Mutating an antibody against archaeal ribosomal protein eL33

The starting design is an antibody Fv that sits against the strands and an arginine-rich loop of eL33, a protein of the archaeal large ribosomal subunit.

Target: MEGTIMNYRRGLGTQRTNQYIVQVEGVKEKSKADSLSGRKVVWKTTSGKEIVGKISKAHGNSGAVLARFNQGLPGQAVGTKVAISD

Starting design: VH: QVQLVQSGAEVKKPGASVKVSCKASGYTFDDYIMNWVRQATGQGLEWMGGMDVDEGDTGYAQKFQGRVTMTTNTAISTAYMELSSLRSEDTAVYYCVREDMFVYGGKLYYIMEPWGQGTLVTVSS VL: QSVLTQPPSASGTPGQRVTISCSGSSSLIAGGYVSWYQQLPGTAPKLLIYSDNQRPSGVPDRFSGSKSGTSASLAIGGLQSEDEADYYCAAIGSGPNAITVFGGGTRLTVL

Backbone model:
Amino acid sequence: MEGTIMNYRRGLGTQRTNQYIVQVEGVKEKSKADSLSGRKVVWKTTSGKEIVGKISKAHGNSGAVLARFNQGLPGQAVGTKVAISD
Amino acid sequence: QVQLVQSGAEVKKPGASVKVSCKASGYTFDDYIMNWVRQATGQGLEWMGGMDVDEGDTGYAQKFQGRVTMTTNTAISTAYMELSSLRSEDTAVYYCVREDMFVYGGKLYYIMEPWGQGTLVTVSS
Amino acid sequence: QSVLTQPPSASGTPGQRVTISCSGSSSLIAGGYVSWYQQLPGTAPKLLIYSDNQRPSGVPDRFSGSKSGTSASLAIGGLQSEDEADYYCAAIGSGPNAITVFGGGTRLTVL
Repeated sequence: MEGTIMNYRRGLGTQRTNQYIVQVEGVKEKSKADSLSGRKVVWKTTSGKEIVGKISKAHGNSGAVLARFNQGLPGQAVGTKVAISD
Repeated sequence: QVQLVQSGAEVKKPGASVKVSCKASGYTFDDYIMNWVRQATGQGLEWMGGMDVDEGDTGYAQKFQGRVTMTTNTAISTAYMELSSLRSEDTAVYYCVREDMFVYGGKLYYIMEPWGQGTLVTVSS
Repeated sequence: QSVLTQPPSASGTPGQRVTISCSGSSSLIAGGYVSWYQQLPGTAPKLLIYSDNQRPSGVPDRFSGSKSGTSASLAIGGLQSEDEADYYCAAIGSGPNAITVFGGGTRLTVL
């Protein structure tokens, strides 16, 4: 299943964060979004490098999730797809 | 209803500290960022800093770095802003304001509401 | 360092349409999220417009927001005497280290 990186979770000025708001394809409800907690997420560069993370929890009531990656994603990651393990 | 209620007005001498409280009700306190914004008499709004209540992370405007501390007590849904080494130019109304960045209809939105009623801090000798 | 610039004052007569401008960098305005606040004398700011052009519940549709490039605008149609207030734009850019920036405010007088 796929998601779209919508934005960073707000970094409060000088603070770095590895958390992102991800819209999951086909998920429209908080309960279904919460069921995805703990699933692996993978972001790939155009060169094929992978940055791995996990879904933390639902974000809001419309099916978005928070995902925490093992390291920060490049700036061009916003608006791109991620793969979510089943 | 979503509401932020702040502590009462304070009068302080230069060099003292002040701690303003902001009690939240009507929403899940841990789901949002809490910001502090001040307004000196006859002047504009100035962002001081914010706190991700869930993660405990803070970010302060450079002007206040080293003098401001933002904390919470989540058991009572209350945020605090403490400003130390007060000067006369710190005389202002201090506001707390809730922030969210949320997704609706596949789009991302940013919102800052509600605002607390404000707390006047007067610094005079 | 980031700055939002507003005219210090604006005026209009009841029933007219007034616009208030807010200028900033392209990364802050075009690349970010713009909001507008009304502040009546002696009160806390009240949200009028969020995310460039969205009205929260309870804000009349005669208030509208827009942006283009380095400029954002608040429009107030059908001006009423109770619209006399200070108006602030604010913006937050994208990116992990973005902070909220406020404009200097515009005092609107209803003649």

Numbering is sequential along each chain. Antibody residues are marked VH or VL, and unmarked residues are the target's. All structures and binding effects here are computed estimates that experiments would have to confirm.

In CDR-H2, VH Asp52, Asp54 and Glu55 form salt bridges among Arg9, Lys57 and Arg68. CDR-H3 covers the strands, with VH Met101 and Leu108 against Ile21, while VH Glu99 pairs with Arg10. CDR-L3 follows the target's loop around Gly11 and Gly13. Each round is compared with the working design, the best so far.

1. Q: VH Met101 lies against Asn7 and Ile21, and its backbone hydrogen-bonds to His59. What happens on mutating VH Met101 to Phe? A: The mutation is predicted to stabilize the complex and enters the working design. The ring rests on Ile21 and His59, keeping the backbone bond, while VH Asp100 and Tyr110 gain hydrogen bonds to His59 and Asn7. A rigid, flat side chain probably fills this partly nonpolar site better than flexible methionine.

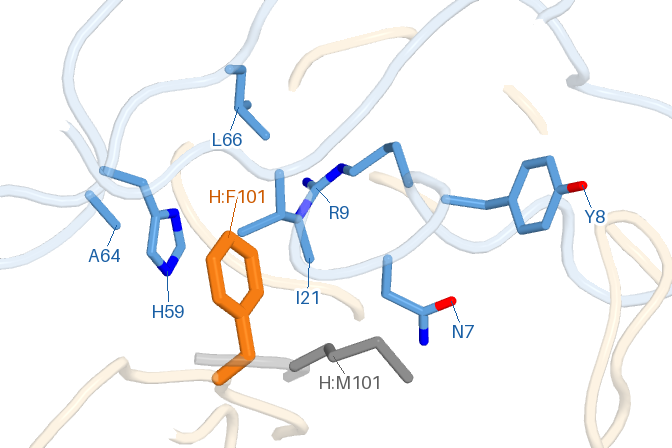
VH Met101 to Phe near Asn7, Ile21 and His59, with the old side chain gray, the new one orange and target residues blue. Here and below, any dashes link polar atoms that lie close in one sampled model; only those that persist from model to model count as bonds in the text.

2. Q: VH Gly106, in CDR-H3, only grazes Met6 and Gln23. What does VH Gly106 to Arg do? A: The calculation is essentially indifferent, so glycine stays. Arginine brushes the same residues just as lightly, suggesting that its long side chain finds no partner here.

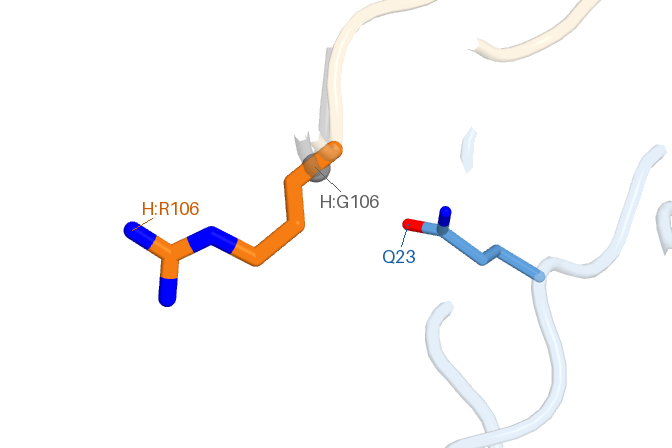
VH Gly106 to Arg beside Gln23.

3. Q: At that same lightly touching position, how does VH Gly106 to Pro fare? A: Predicted stability is again about the same, and glycine remains. Proline skims only Met6, and new salt bridges from VH Asp54 and Glu55 to Arg9 bring no net benefit. Tolerance of such different residues suggests that this position contributes little.

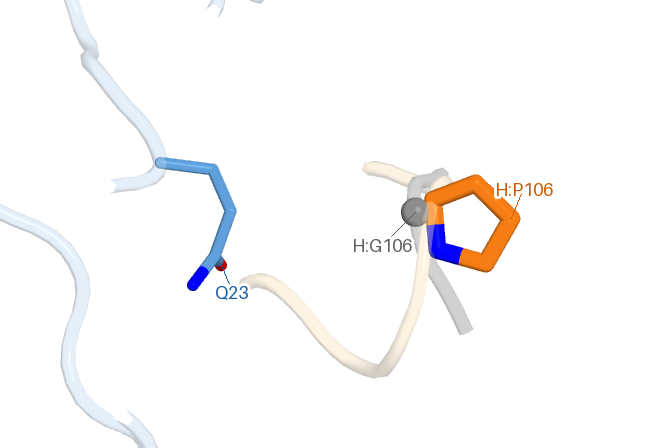
VH Gly106 to Pro beside Gln23.

4. Q: VH Leu108 nestles against Met6, Asn7 and Ile21. What follows from VH Leu108 to Glu? A: It is predicted to destabilize the complex greatly, and leucine is retained. The variant cannot be placed reliably on the target, so its contacts are unknown. A carboxylate on this largely hydrophobic patch would probably shed water without finding a compensating charge.

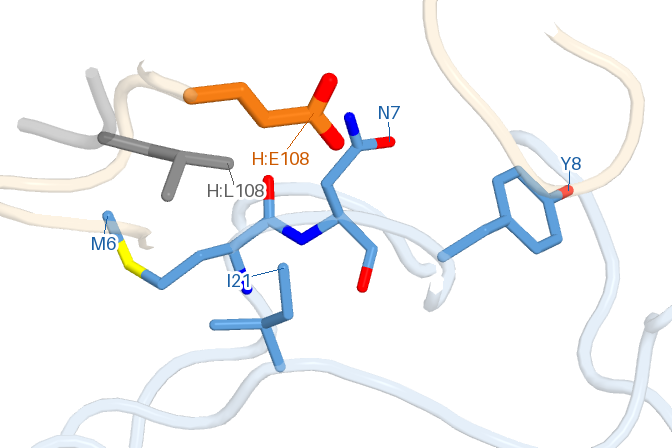
VH Leu108 to Glu, with the variant laid onto the earlier design's pose, near Met6, Asn7 and Ile21.

5. Q: VH Phe101 rests on Ile21 and His59, while VL Ile99 lightly brushes Arg10, Leu12 and Gly13. What about VH Phe101 to Tyr together with VL Ile99 to Asp? A: The calculation strongly disfavors the pair, and neither is kept. No dependable binding arrangement emerges. The added hydroxyl may crowd the ring's site, or the new charge may sit poorly beside Leu12, but this round cannot separate the two.

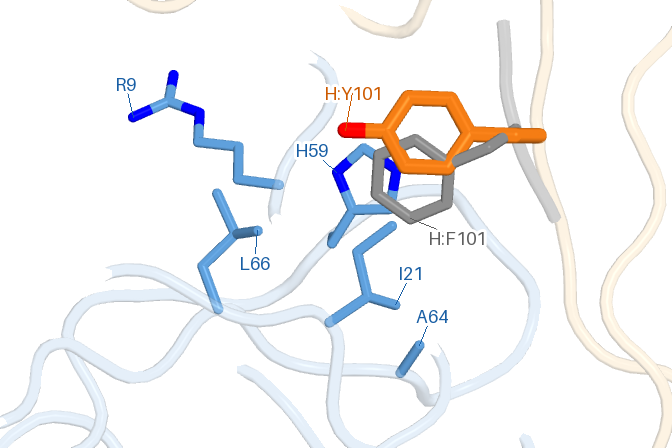
VH Phe101 to Tyr near Ile21, His59 and Leu66.

6. Q: VH Gly50 scarcely reaches Leu12, and VL Thr100 hydrogen-bonds to Arg10. How does the complex respond to VH Gly50 to Phe with VL Thr100 to Asp? A: Together they are predicted to destabilize it and are set aside. The ring meets Arg10, Gly11 and Leu12, and the aspartate forms a salt bridge with Arg10. However, the antibody shifts, parting VH Phe101 from His59 and VH Leu108 from Ile21. That displacement may outweigh the new contacts, though neither mutation can be singled out.

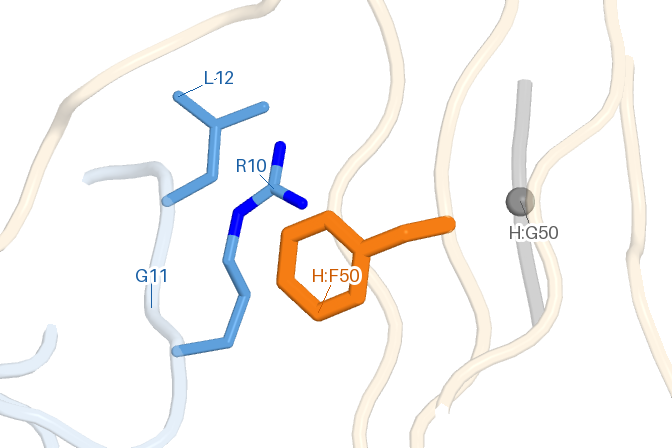
VH Gly50 to Phe near Arg10, Gly11 and Leu12.

7. Q: Return to the ring lying on Ile21 and His59. What is the effect of VH Phe101 to Glu? A: This mutation is heavily disfavored by the calculation, so phenylalanine stays. Glutamate still touches both residues and adds a hydrogen bond to His59, but VH Asp100 loses its own bond there and several salt bridges change partners. Burying a charge beside Ile21 probably costs more than the new bond repays.

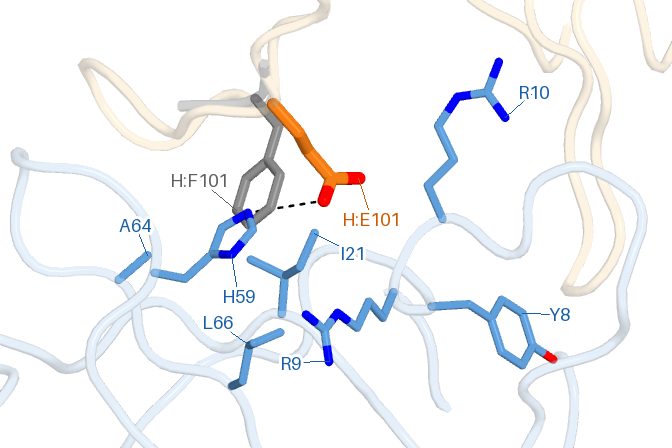
VH Phe101 to Glu near Ile21, His59 and Leu66.

8. Q: VH Gly59, in CDR-H2, makes only glancing contact with Leu12. What comes of VH Gly59 to Tyr? A: The mutation is predicted to destabilize the complex and is dropped. Tyrosine lies against Gly11 and Leu12, but VH Ile33 loses Leu12 and VH Asp31 loses its salt bridge to Lys57. The added bulk seems to displace existing contacts.

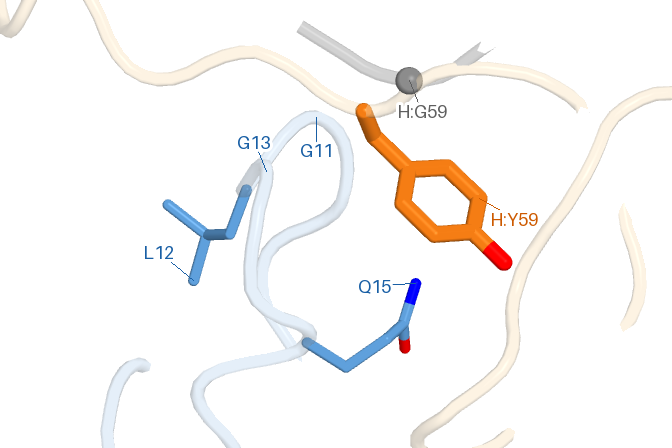
VH Gly59 to Tyr near Gly11, Leu12 and Gly13.

9. Q: VH Asp100 hydrogen-bonds to His59, and VH Val103 sits on Met6 and Gln23. What if we combine VH Asp100 to Phe and VH Val103 to Ile? A: A large destabilization is predicted, and the working design stands. Isoleucine extends to Ala64 and makes a backbone hydrogen bond to Ser62, whereas the new phenylalanine finds no lasting target contact. Losing the His59 bond is a plausible cause, but neither mutation is tested alone.

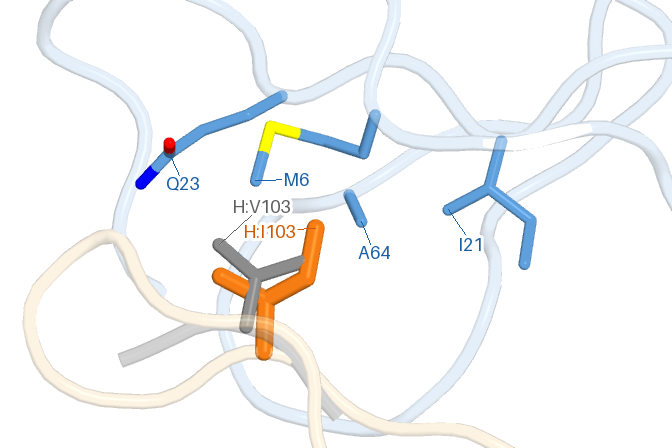
VH Val103 to Ile near Met6, Gln23 and Ala64.

10. Q: VH Asp52 forms a salt bridge with Arg9. Where does VH Asp52 to His lead? A: The calculation favors it, and it joins the working design. Histidine lies against Arg9 and Leu12 and hydrogen-bonds to the Arg10 backbone, while VH Asp54 and Glu55 take up salt bridges with Arg9. VH Asp31 loses Lys57 and VH Ile33 loses Leu12. With neighboring acids balancing the arginine, a ring that both packs and hydrogen-bonds appears more useful than another charge.

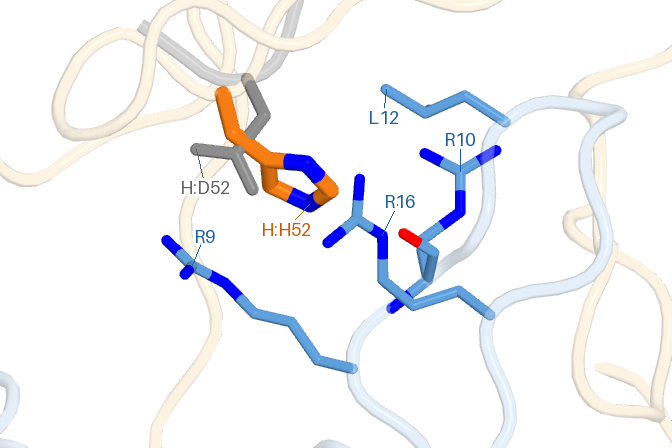
VH Asp52 to His near Arg9, Arg10 and Leu12.

11. Q: VL Asn97 touches Thr14 and Gln15 and shares a backbone hydrogen bond with Gly13. How does VL Asn97 to His compare? A: The calculation rates the two about equally, and asparagine stays. Histidine retains only the Gln15 contact, and VH Asp57 stops packing against Arg16. The contacts do not explain why these losses cost so little.

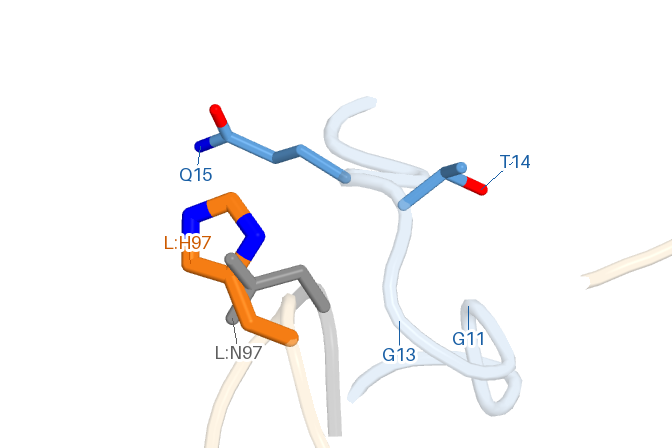
VL Asn97 to His near Gly13, Thr14 and Gln15.

12. Q: VH Thr28 has no persistent target contact, while VH Asp57 lies against Arg16 and forms a salt bridge with it. What happens with VH Thr28 to Ser plus VH Asp57 to Trp? A: The pair is predicted to stabilize the complex, and both are carried forward. Serine also stays clear of the target. Tryptophan covers Gly11 and Arg16 and hydrogen-bonds to Thr14, although VH His52 loses Leu12. An indole suits exposed glycine backbone and arginine's flat end, making it the likelier contributor, but its effect is not isolated.

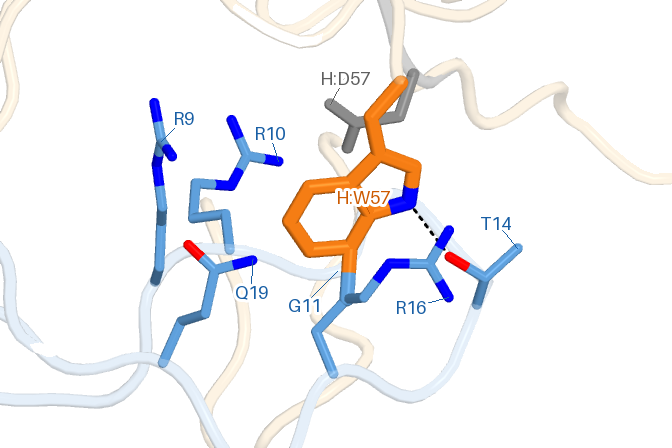
VH Asp57 to Trp near Gly11, Thr14 and Arg16.

13. Q: VH His52 now packs against Arg9 and hydrogen-bonds both to it and to the Arg10 backbone. What does VH His52 to Phe do? A: The calculation disfavors it by a wide margin, so histidine remains. Phenylalanine touches Arg9, Arg10 and Leu12 but cannot make those hydrogen bonds. VH Trp57 also loses its Thr14 bond, and VH Glu99 and Tyr110 stop packing on Arg10. Since aspartate also trails histidine, the site seems to want a ring and polar atoms together.

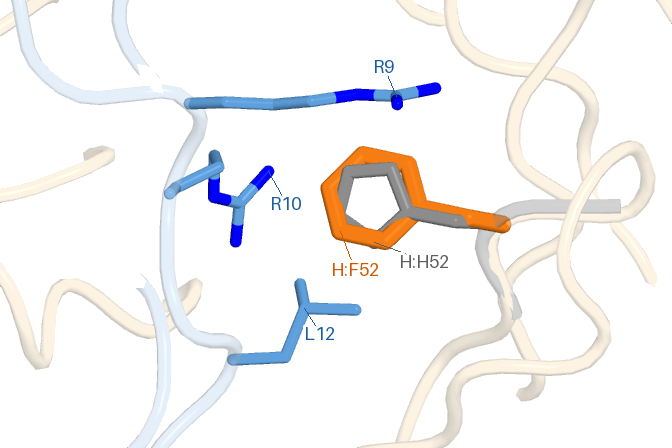
VH His52 to Phe near Arg9, Arg10 and Leu12.

14. Q: VH Gly56 has no regular contact with the target, and VL Ile99 now rests on Leu12. What results from VH Gly56 to Asp with VL Ile99 to Val? A: The combination is predicted to destabilize the complex severely and is discarded. Aspartate finds no stable partner, and the shorter valine only skims Arg10, Leu12 and Gly13. VH Ile33 and His52 regain Leu12, while VL Asn97 loses Thr14. Thinner packing or the loss of glycine's flexibility in CDR-H2 could be responsible.

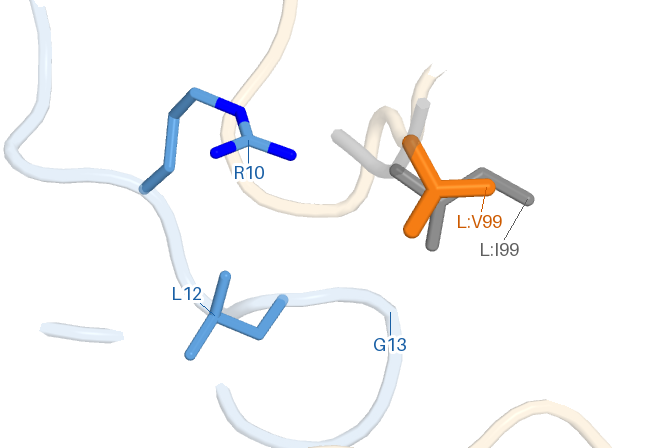
VL Ile99 to Val near Arg10, Leu12 and Gly13.

15. Q: VH Phe29 makes no sustained target contact, while VH Asp31 again pairs with Lys57 and bonds to His59 through its backbone. How do VH Phe29 to Asp and VH Asp31 to Ser fare together? A: Predicted stability hardly moves, and neither is adopted. The new aspartate forms a salt bridge with Lys30 and a hydrogen bond to the Gly60 backbone, serine bonds to His59, and VH Asp30 takes over Lys57. Losses elsewhere, including the bond from VH Trp57 to Thr14, may offset these gains.

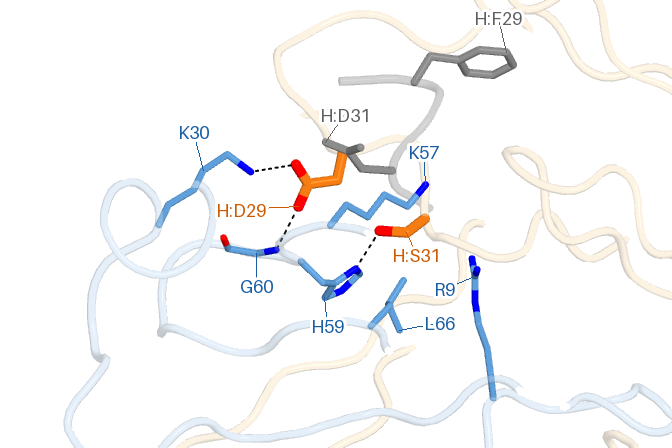
VH Asp31 to Ser and VH Phe29 to Asp near Lys30, Lys57, His59 and Gly60.

16. Q: VH Phe29 has no steady hold on the target, so what does VH Phe29 to Asp do alone? A: The calculation finds little difference, and phenylalanine is kept. This time the aspartate has no lasting partner, although VH Asp30 gains Lys57 and VH Asp31 engages His59 more closely. The Lys30 salt bridge thus seems to depend on its context and to add little.

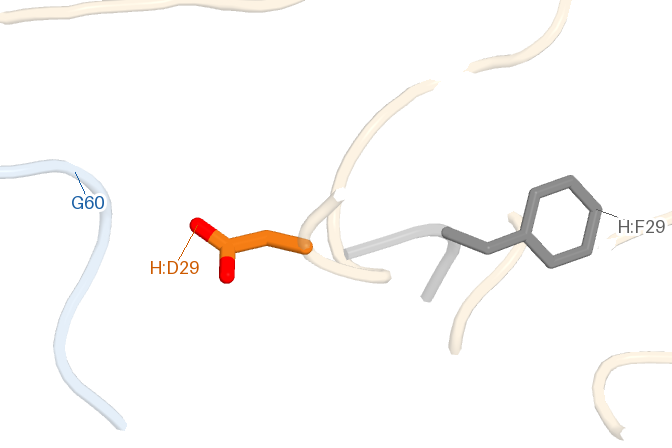
VH Phe29 to Asp near Gly60, with the old binder laid onto the new pose.

The best design overall is the one from round 12, carrying VH Thr28 to Ser, Asp52 to His, Asp57 to Trp and Met101 to Phe. The calculation strongly favors it over the start and models its interface with confidence.

Final design: VH: QVQLVQSGAEVKKPGASVKVSCKASGYSFDDYIMNWVRQATGQGLEWMGGMHVDEGWTGYAQKFQGRVTMTTNTAISTAYMELSSLRSEDTAVYYCVREDFFVYGGKLYYIMEPWGQGTLVTVSS VL: QSVLTQPPSASGTPGQRVTISCSGSSSLIAGGYVSWYQQLPGTAPKLLIYSDNQRPSGVPDRFSGSKSGTSASLAIGGLQSEDEADYYCAAIGSGPNAITVFGGGTRLTVL

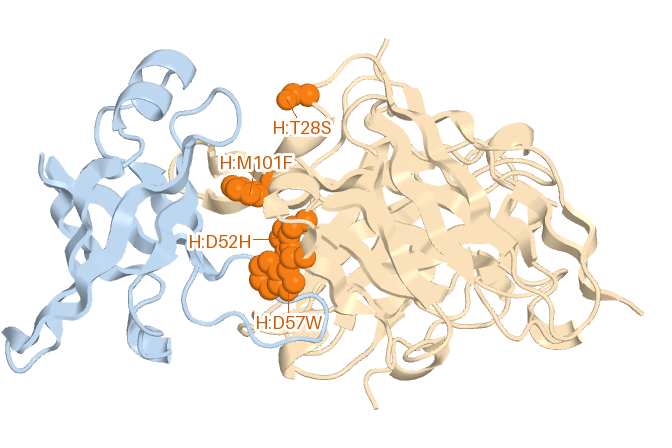
The whole final complex, with the target pale blue, the binder pale orange and side chains that differ from the start as orange spheres.

What does this target want? On the strands, the predictions favor hydrophobic side chains: phenylalanine at VH 101 against Ile21, His59 and Leu66, and leucine at VH 108 against Met6, Asn7 and Ile21. Along the arginine-rich loop, they favor rings that also hydrogen-bond: histidine at VH 52 and, judging from a paired mutation, tryptophan at VH 57. Acids at VH 31, 54, 55 and 99 meet Lys57, Arg9, Arg68 and Arg10 in the final model. VH Asp100 at His59 and VL Ile99 at Leu12 look worth preserving, though both are changed only in pairs.

The predictions argue against acids at VH 101 or 108, a purely nonpolar ring at VH 52, and a bulky ring at VH 59 or, less certainly, VH 50. VH 29 and 106 and VL 97 accept the substitutions tried without benefit. Despite the target's many basic residues, an added salt bridge is no guarantee of better predicted binding, and the favored designs fit shape and hydrogen bonding as well as charge.